# Fitting a nanobody to ATP synthase subunit delta

This site on ATP synthase subunit delta from *Erysipelothrix* posed a mixed chemical problem: a binder had to accommodate glutamate-rich helices and nearby lysines, cover scattered nonpolar patches, and satisfy the backbone of an exposed strand. All structures and binding outcomes here were computed, not measured.

Target sequence, possibly one domain of the protein: MLMIISTKVYAEALYQVGVETRKPLEFYEALQTFQEFLNDEEFNRIMVATFLDQNALTPVWNELGKIFPQEVVKFLGMIQDAKLMSDFSRVLREYRDFLEEGKHLNVVEVTSPKVLTEDEKGQLMHNLKTRYEGVFEVAYHVDDSLINGLVVRVNHDIYDTSIKSKLDRILNQGGLENE

Starting nanobody: QVQLQESGGGLVQAGGSLRLSCAASERTFSDYAMGWFRQGPGKEREFAAAIGRAGISTYYADSVKGRFTISRDNDKNTVYLQMNSLKPDDTAVYYCAALGSVPISALRRREAYDYWGQGTQVTVSS

Structure prediction before any mutation:
Amino acid sequence: MLMIISTKVYAEALYQVGVETRKPLEFYEALQTFQEFLNDEEFNRIMVATFLDQNALTPVWNELGKIFPQEVVKFLGMIQDAKLMSDFSRVLREYRDFLEEGKHLNVVEVTSPKVLTEDEKGQLMHNLKTRYEGVFEVAYHVDDSLINGLVVRVNHDIYDTSIKSKLDRILNQGGLENE
Amino acid sequence: QVQLQESGGGLVQAGGSLRLSCAASERTFSDYAMGWFRQGPGKEREFAAAIGRAGISTYYADSVKGRFTISRDNDKNTVYLQMNSLKPDDTAVYYCAALGSVPISALRRREAYDYWGQGTQVTVSS
Repeated sequence: MLMIISTKVYAEALYQVGVETRKPLEFYEALQTFQEFLNDEEFNRIMVATFLDQNALTPVWNELGKIFPQEVVKFLGMIQDAKLMSDFSRVLREYRDFLEEGKHLNVVEVTSPKVLTEDEKGQLMHNLKTRYEGVFEVAYHVDDSLINGLVVRVNHDIYDTSIKSKLDRILNQGGLENE
Repeated sequence: QVQLQESGGGLVQAGGSLRLSCAASERTFSDYAMGWFRQGPGKEREFAAAIGRAGISTYYADSVKGRFTISRDNDKNTVYLQMNSLKPDDTAVYYCAALGSVPISALRRREAYDYWGQGTQVTVSS
């Protein structure tokens, strides 16, 4: 019986190559772009098919090589050969987790009682960039059940704060406050 | 803070071409995805095109696909929108925007963008 290599092992291997070549975030953009291609029903069907011979996909790899790093194209071929393409969304998520662990990516979720203005979003982004290295993945949510305050999650930390004074404390003074 | 300044707008006849530029003042420009949005008379600001940080991801509104091309030059802190085969319906103020977050799913959504330029007018005469 063959030992099935997990999607996490594949994602980790690509991440290590990305770090060694100083392109881990470029690889992430390519993986995200490929996931968008997989949202097309016909392309998805072709890529997850197990009956195609190796040569049937050569035109696909050649076209991807025009825009993706070669390391990513090779990786996608390995995923397809291992019959893991139907699990690609998990591969992408696992690669993102390695980016987060390596501090290349900060995951931020912002929940507010009403939609933040453009100025408020810009100020938040500015404050995040002064405190954290790397790039950011920010999701904004409105929860009108919040009476006051802003809930900001940065990576594994959660800040439940009044709108202005708690946000200033989190971003400007380095203090962490659960609740 | 990212300051964005659009240029290249103007008056053009239908079928013509324009190239818009958006210059950014931020040294970490390569950390931002970039988008072009447009607002026609009496309309809401709508997505036109976007490009990822590395230039790998590009997206276009259906109404401009095949006619517009977005590109970026990170050495010059500039994003471009090449607009070909212009139609009167393309008349709008065109806004450059920067997105500091990396998920490409947000590139089409106006609400995801953190910084905006002042806009440049494009007018396409029939």

Numbering is sequential along each chain, not by an antibody scheme. Initially, the binder's CDR2 loop gathered around target E29, while CDR3 reached from target Q32 across strand residues V135 to V138 and on to G122. Each variant was made by mutating the incumbent, the best binder so far.

## 1. Y115→Q

With Y115→Q, predicted affinity fell far below that of the starting design. This CDR3 tyrosine had rested against target G122, and the variant had no reliable placement. Glycine leaves a helix surface exposed, which a flat ring probably covered better than a flexible amide.

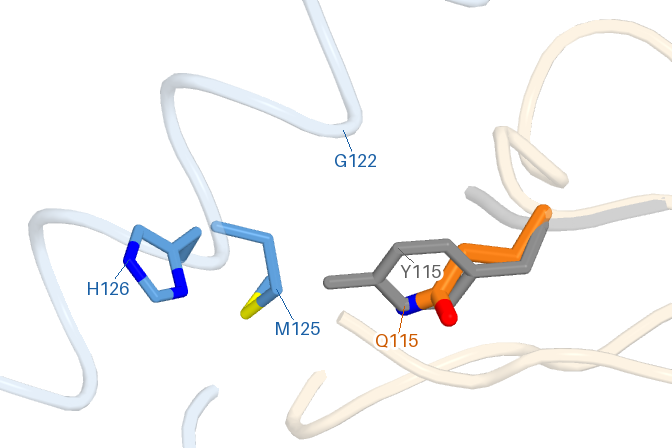
Y115→Q beside target G122, M125 and H126, with the old side chain gray, the new one orange and target residues blue. Dashes in these pictures mark polar contacts in a single prediction; the text follows the consensus of the predictions, so the two can differ.

## 2. I104→E

Given I104→E, modelled binding dropped sharply. The CDR3 isoleucine had lain against target Q32 and E36. No dependable complex emerged, but a carboxylate here would plausibly repel E36.

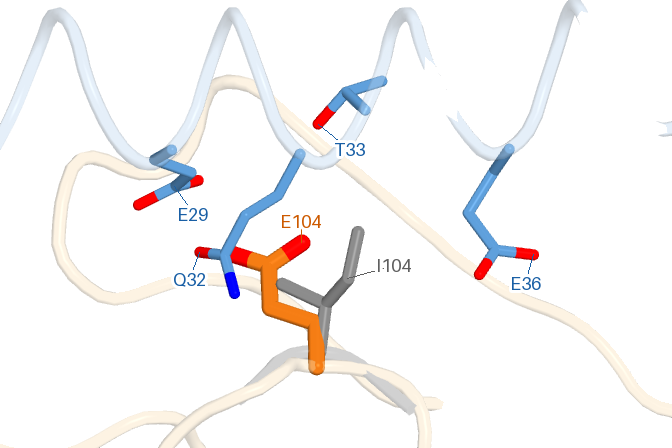
I104→E near target E29, Q32, T33 and E36.

## 3. G52→L and I104→R

Together, G52→L and I104→R were predicted to be strongly unfavorable. Binder G52, in CDR2, had only grazed target E29, and the variant could not be placed convincingly. Either larger side chain might have crowded the helix, despite arginine's complementary charge.

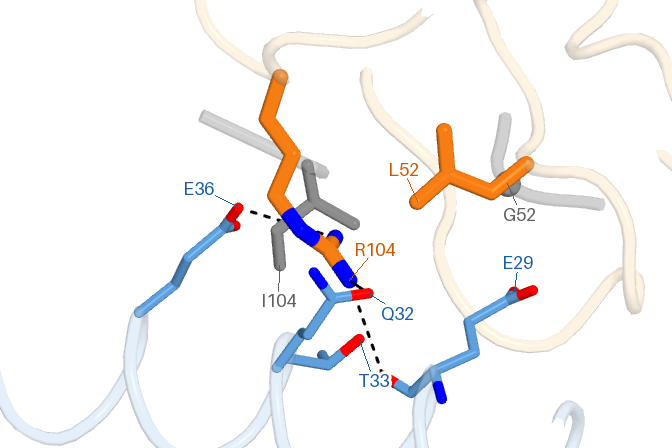
G52→L and I104→R near target E29, Q32, T33 and E36.

## 4. S57→Y

S57→Y left computed affinity greatly diminished. The CDR2 serine had hydrogen-bonded to target T33 and, through a backbone contact, to E29. The new binding mode was uncertain, but tyrosine was probably too bulky for so close an approach.

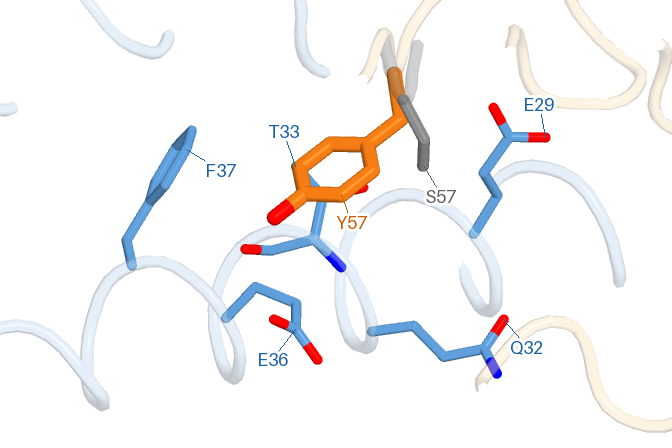
S57→Y beside target E29, Q32, T33, E36 and F37.

## 5. G100→R

Predicted binding fell steeply with G100→R. The CDR3 glycine had brushed target M125 and F136, whereas arginine pressed against the likewise positive target K129. Binder S57 gained a hydrogen bond to target E29, but binder Y32 and S101 lost their packing against target K129 and V138, respectively. Repulsion and bulk may both have disturbed the fit.

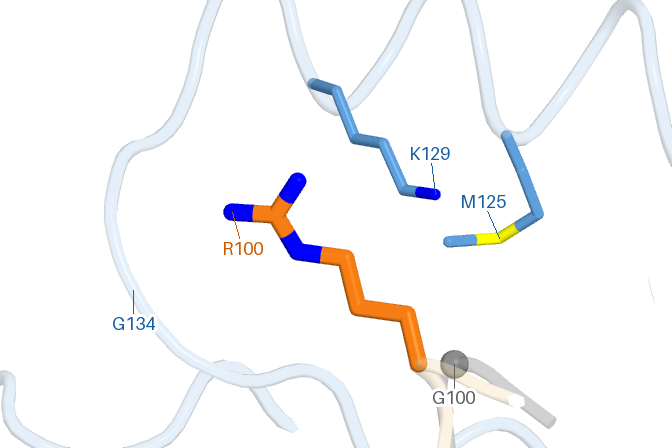
G100→R near target M125, K129 and G134.

## 6. Y115→M

Y115→M was highly unfavorable in the model, leaving no trustworthy pose. Methionine is nonpolar, so hydrophobicity alone apparently could not replace the tyrosine ring over target G122.

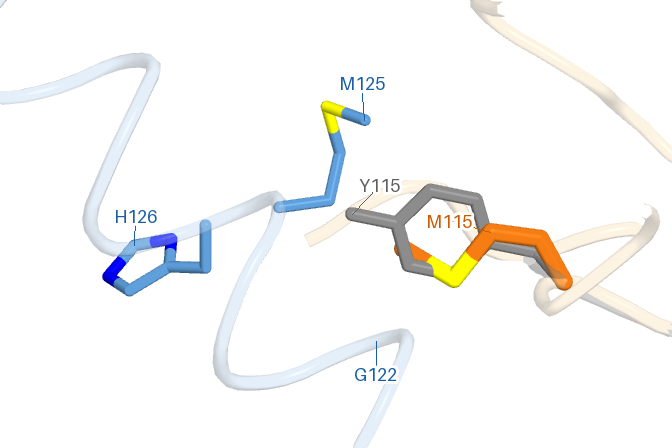
Y115→M beside target G122, M125 and H126.

## 7. I56→E and Y59→N

With I56→E and Y59→N, expected affinity sank far below the incumbent's. In CDR2, I56 had covered target E26, E29, A30 and F68, while Y59 met target E36. The variant's placement was unresolved. Adding glutamate among glutamates was a likely liability, although the two mutations' effects could not be separated.

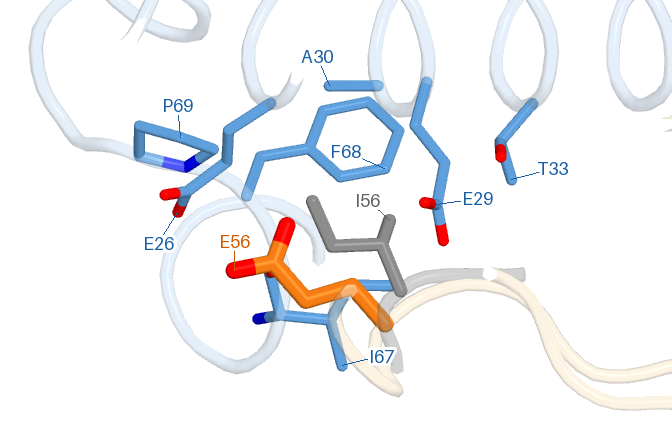
I56→E among target E26, E29, A30 and F68.

## 8. Y115→D

Given Y115→D, computed binding dropped heavily, with no well-defined complex. Short, charged aspartate presumably could not cover target G122, consistent with a need for tyrosine's broad face.

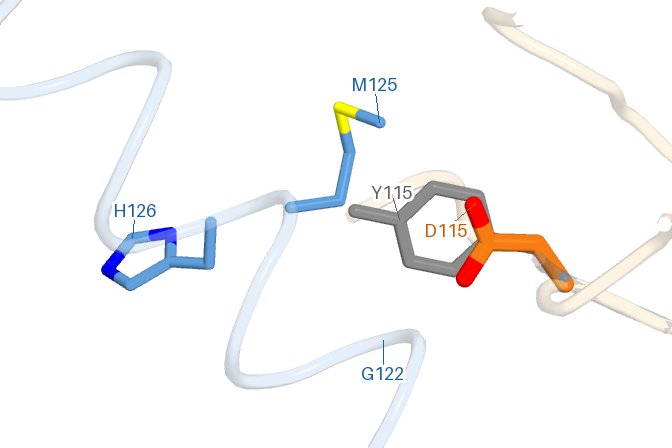
Y115→D beside target G122, M125 and H126.

## 9. I56→S

The prediction for I56→S was strongly unfavorable, and the binding geometry was uncertain. Serine added no charge, suggesting that losing isoleucine's nonpolar bulk against target A30 and F68 was costly in itself.

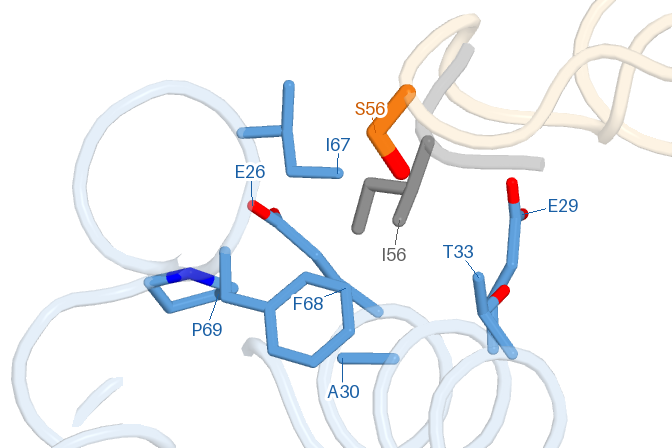
I56→S among target E26, E29, A30 and F68.

## 10. I104→V

I104→V improved predicted affinity over the incumbent. Valine kept the packing against target Q32 and E36 and added a backbone hydrogen bond to Q32, as did binder V102. In the framework, Q1 gained a hydrogen bond to target Q123, and R45 a salt bridge with target E118. Removing one carbon may have let the loop settle closer. This variant became the incumbent.

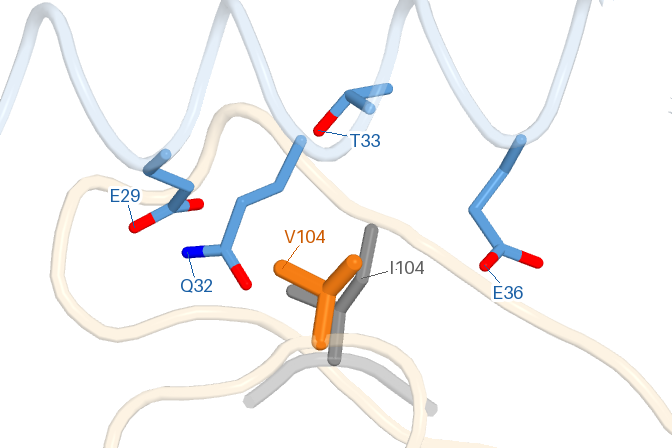
I104→V near target E29, Q32, T33 and E36.

## 11. Y59→S

Modelled binding rose with Y59→S. In the incumbent, the tyrosine only skimmed target T33 and E36, and serine made no lasting contact. Binder S57 and D114 lost hydrogen bonds to target T33 and G122, respectively, and binder R108 lost a salt bridge with target E36. The contacts therefore did not explain the gain. The mutation was carried forward alongside V104.

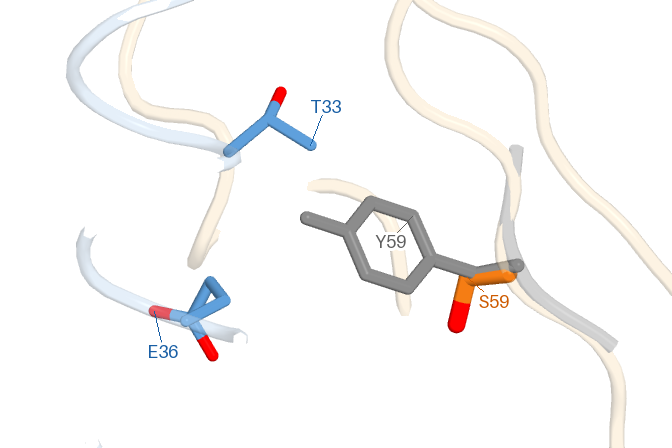
Y59→S beside target T33 and E36.

## 12. V104→R

V104→R was computed to be very unfavorable. Valine had packed against target Q32 and made a backbone hydrogen bond to it, while arginine gave no credible pose. With both charges having fared poorly, this position seemed to need a compact, neutral residue.

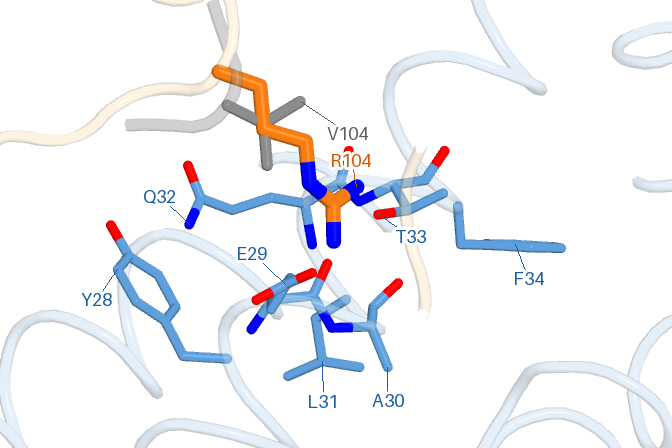
V104→R near target Y28, E29, Q32 and T33.

## 13. I56→R

I56→R greatly reduced predicted affinity. Isoleucine had nestled among target E26, E29, A30, T33, F68 and P69, and the variant found no reliable fit. Nonpolar packing apparently mattered more than complementing the neighboring acids.

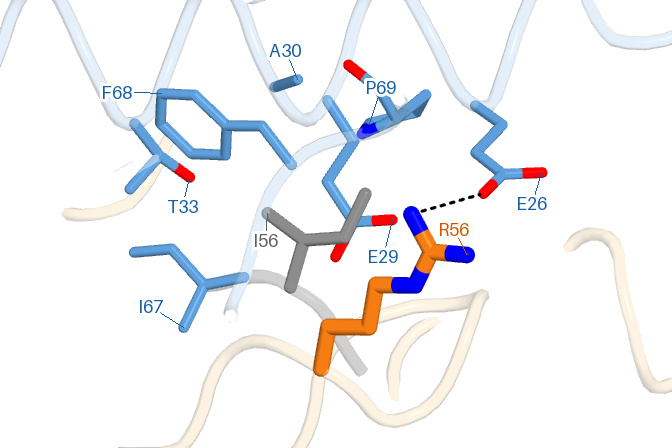
I56→R among target E26, E29, A30, F68 and P69.

## 14. A54→F and P103→D

Given A54→F and P103→D, expected binding rose. In CDR2, phenylalanine kept alanine's contact with target E26 and backbone hydrogen bond to E29, and extended the packing to L25 and E29. In CDR3, aspartate lay against target E137 as proline had, despite their like charges.

Binder V102 also gained contact with target Y28, and binder D114 hydrogen-bonded to target Y140 and the G122 backbone. The added packing may have outweighed some repulsion, but neither mutation was tested alone. Both entered the incumbent.

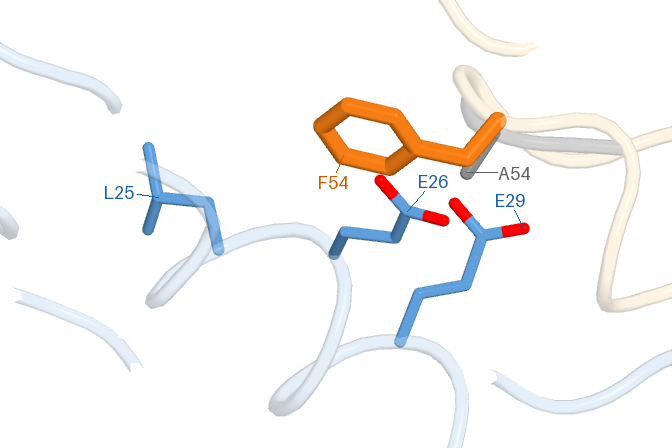
A54→F beside target L25, E26 and E29.

## 15. F54→K and S101→P

F54→K with S101→P was strongly unfavorable in the prediction, with no dependable complex. Lysine removed the ring lying on target L25, E26 and E29. Proline replaced a CDR3 serine that had hydrogen-bonded to the backbone of target V138. Either loss could have been responsible.

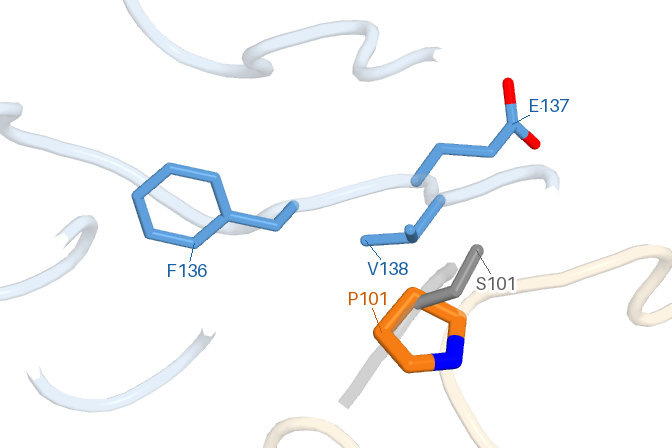
S101→P beside target F136, E137 and V138.

## 16. S101→R and S105→H

With S101→R and S105→H, predicted affinity diminished relative to the incumbent. Arginine traded serine's contacts with target V138 for packing against K129 and hydrogen bonds to the target backbone at K129, Y132, G134 and F136. Binder S105 had scarcely reached target E36, whereas histidine rested on target E137.

The pose shifted. Target K129 lost its salt bridge with binder D31 and its packing with binder Y32, and binder Q1 lost its bond to target Q123. The new contacts apparently did not repay those losses.

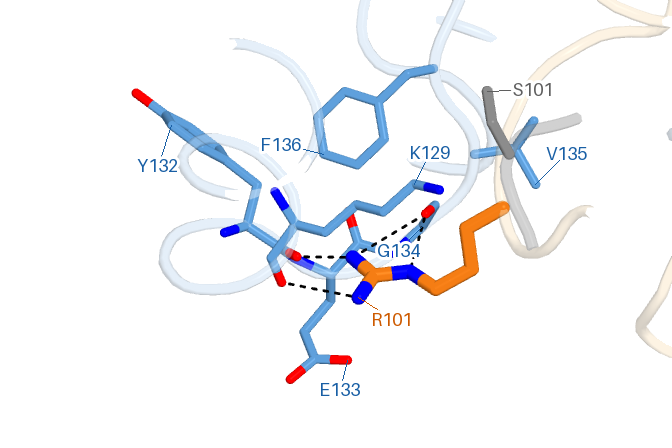
S101→R near target K129, Y132, G134 and F136.

## What the target favored

The best design was variant 14, carrying A54→F, Y59→S, P103→D and I104→V. It was predicted to bind far better than the starting nanobody, with a confidently modelled interface.

Final sequence: QVQLQESGGGLVQAGGSLRLSCAASERTFSDYAMGWFRQGPGKEREFAAAIGRFGISTSYADSVKGRFTISRDNDKNTVYLQMNSLKPDDTAVYYCAALGSVDVSALRRREAYDYWGQGTQVTVSS

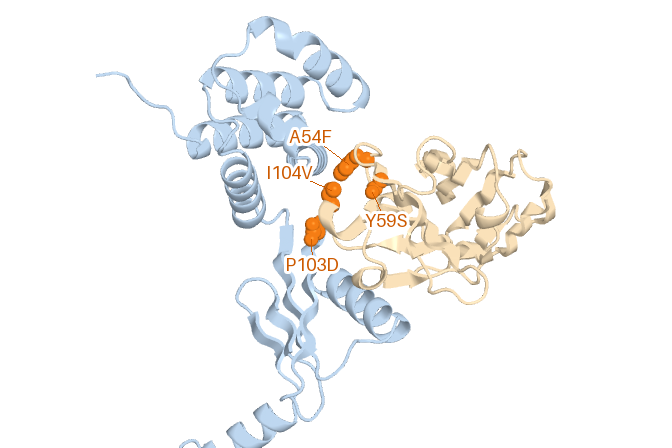
The final complex, with the target pale blue, the binder pale orange and side chains that differ from the start as orange spheres.

The predictions favored nonpolar packing against the target's helices: isoleucine at binder position 56 over target A30 and F68, compact valine at 104 against target Q32, and tyrosine at 115 over target G122 and M125. Small serines suited binder positions 57 and 101, beside target E29 and V138, and also 59, which needed no steady contact. Binder F54 and D103 were supported only as a pair. Backbone pairing of binder V102 with target F136, and salt bridges from binder D31 and R45 to target K129 and E118, also held the modelled interface, although these positions were never varied.

The predictions argued against either charge at binder positions 56 and 104, shrinking 56 to serine, removing the ring at 115, adding a bulky ring at 57, and placing arginine at 100 beside target K129. Even along the acidic helix, they favored a close fit over added positive charge.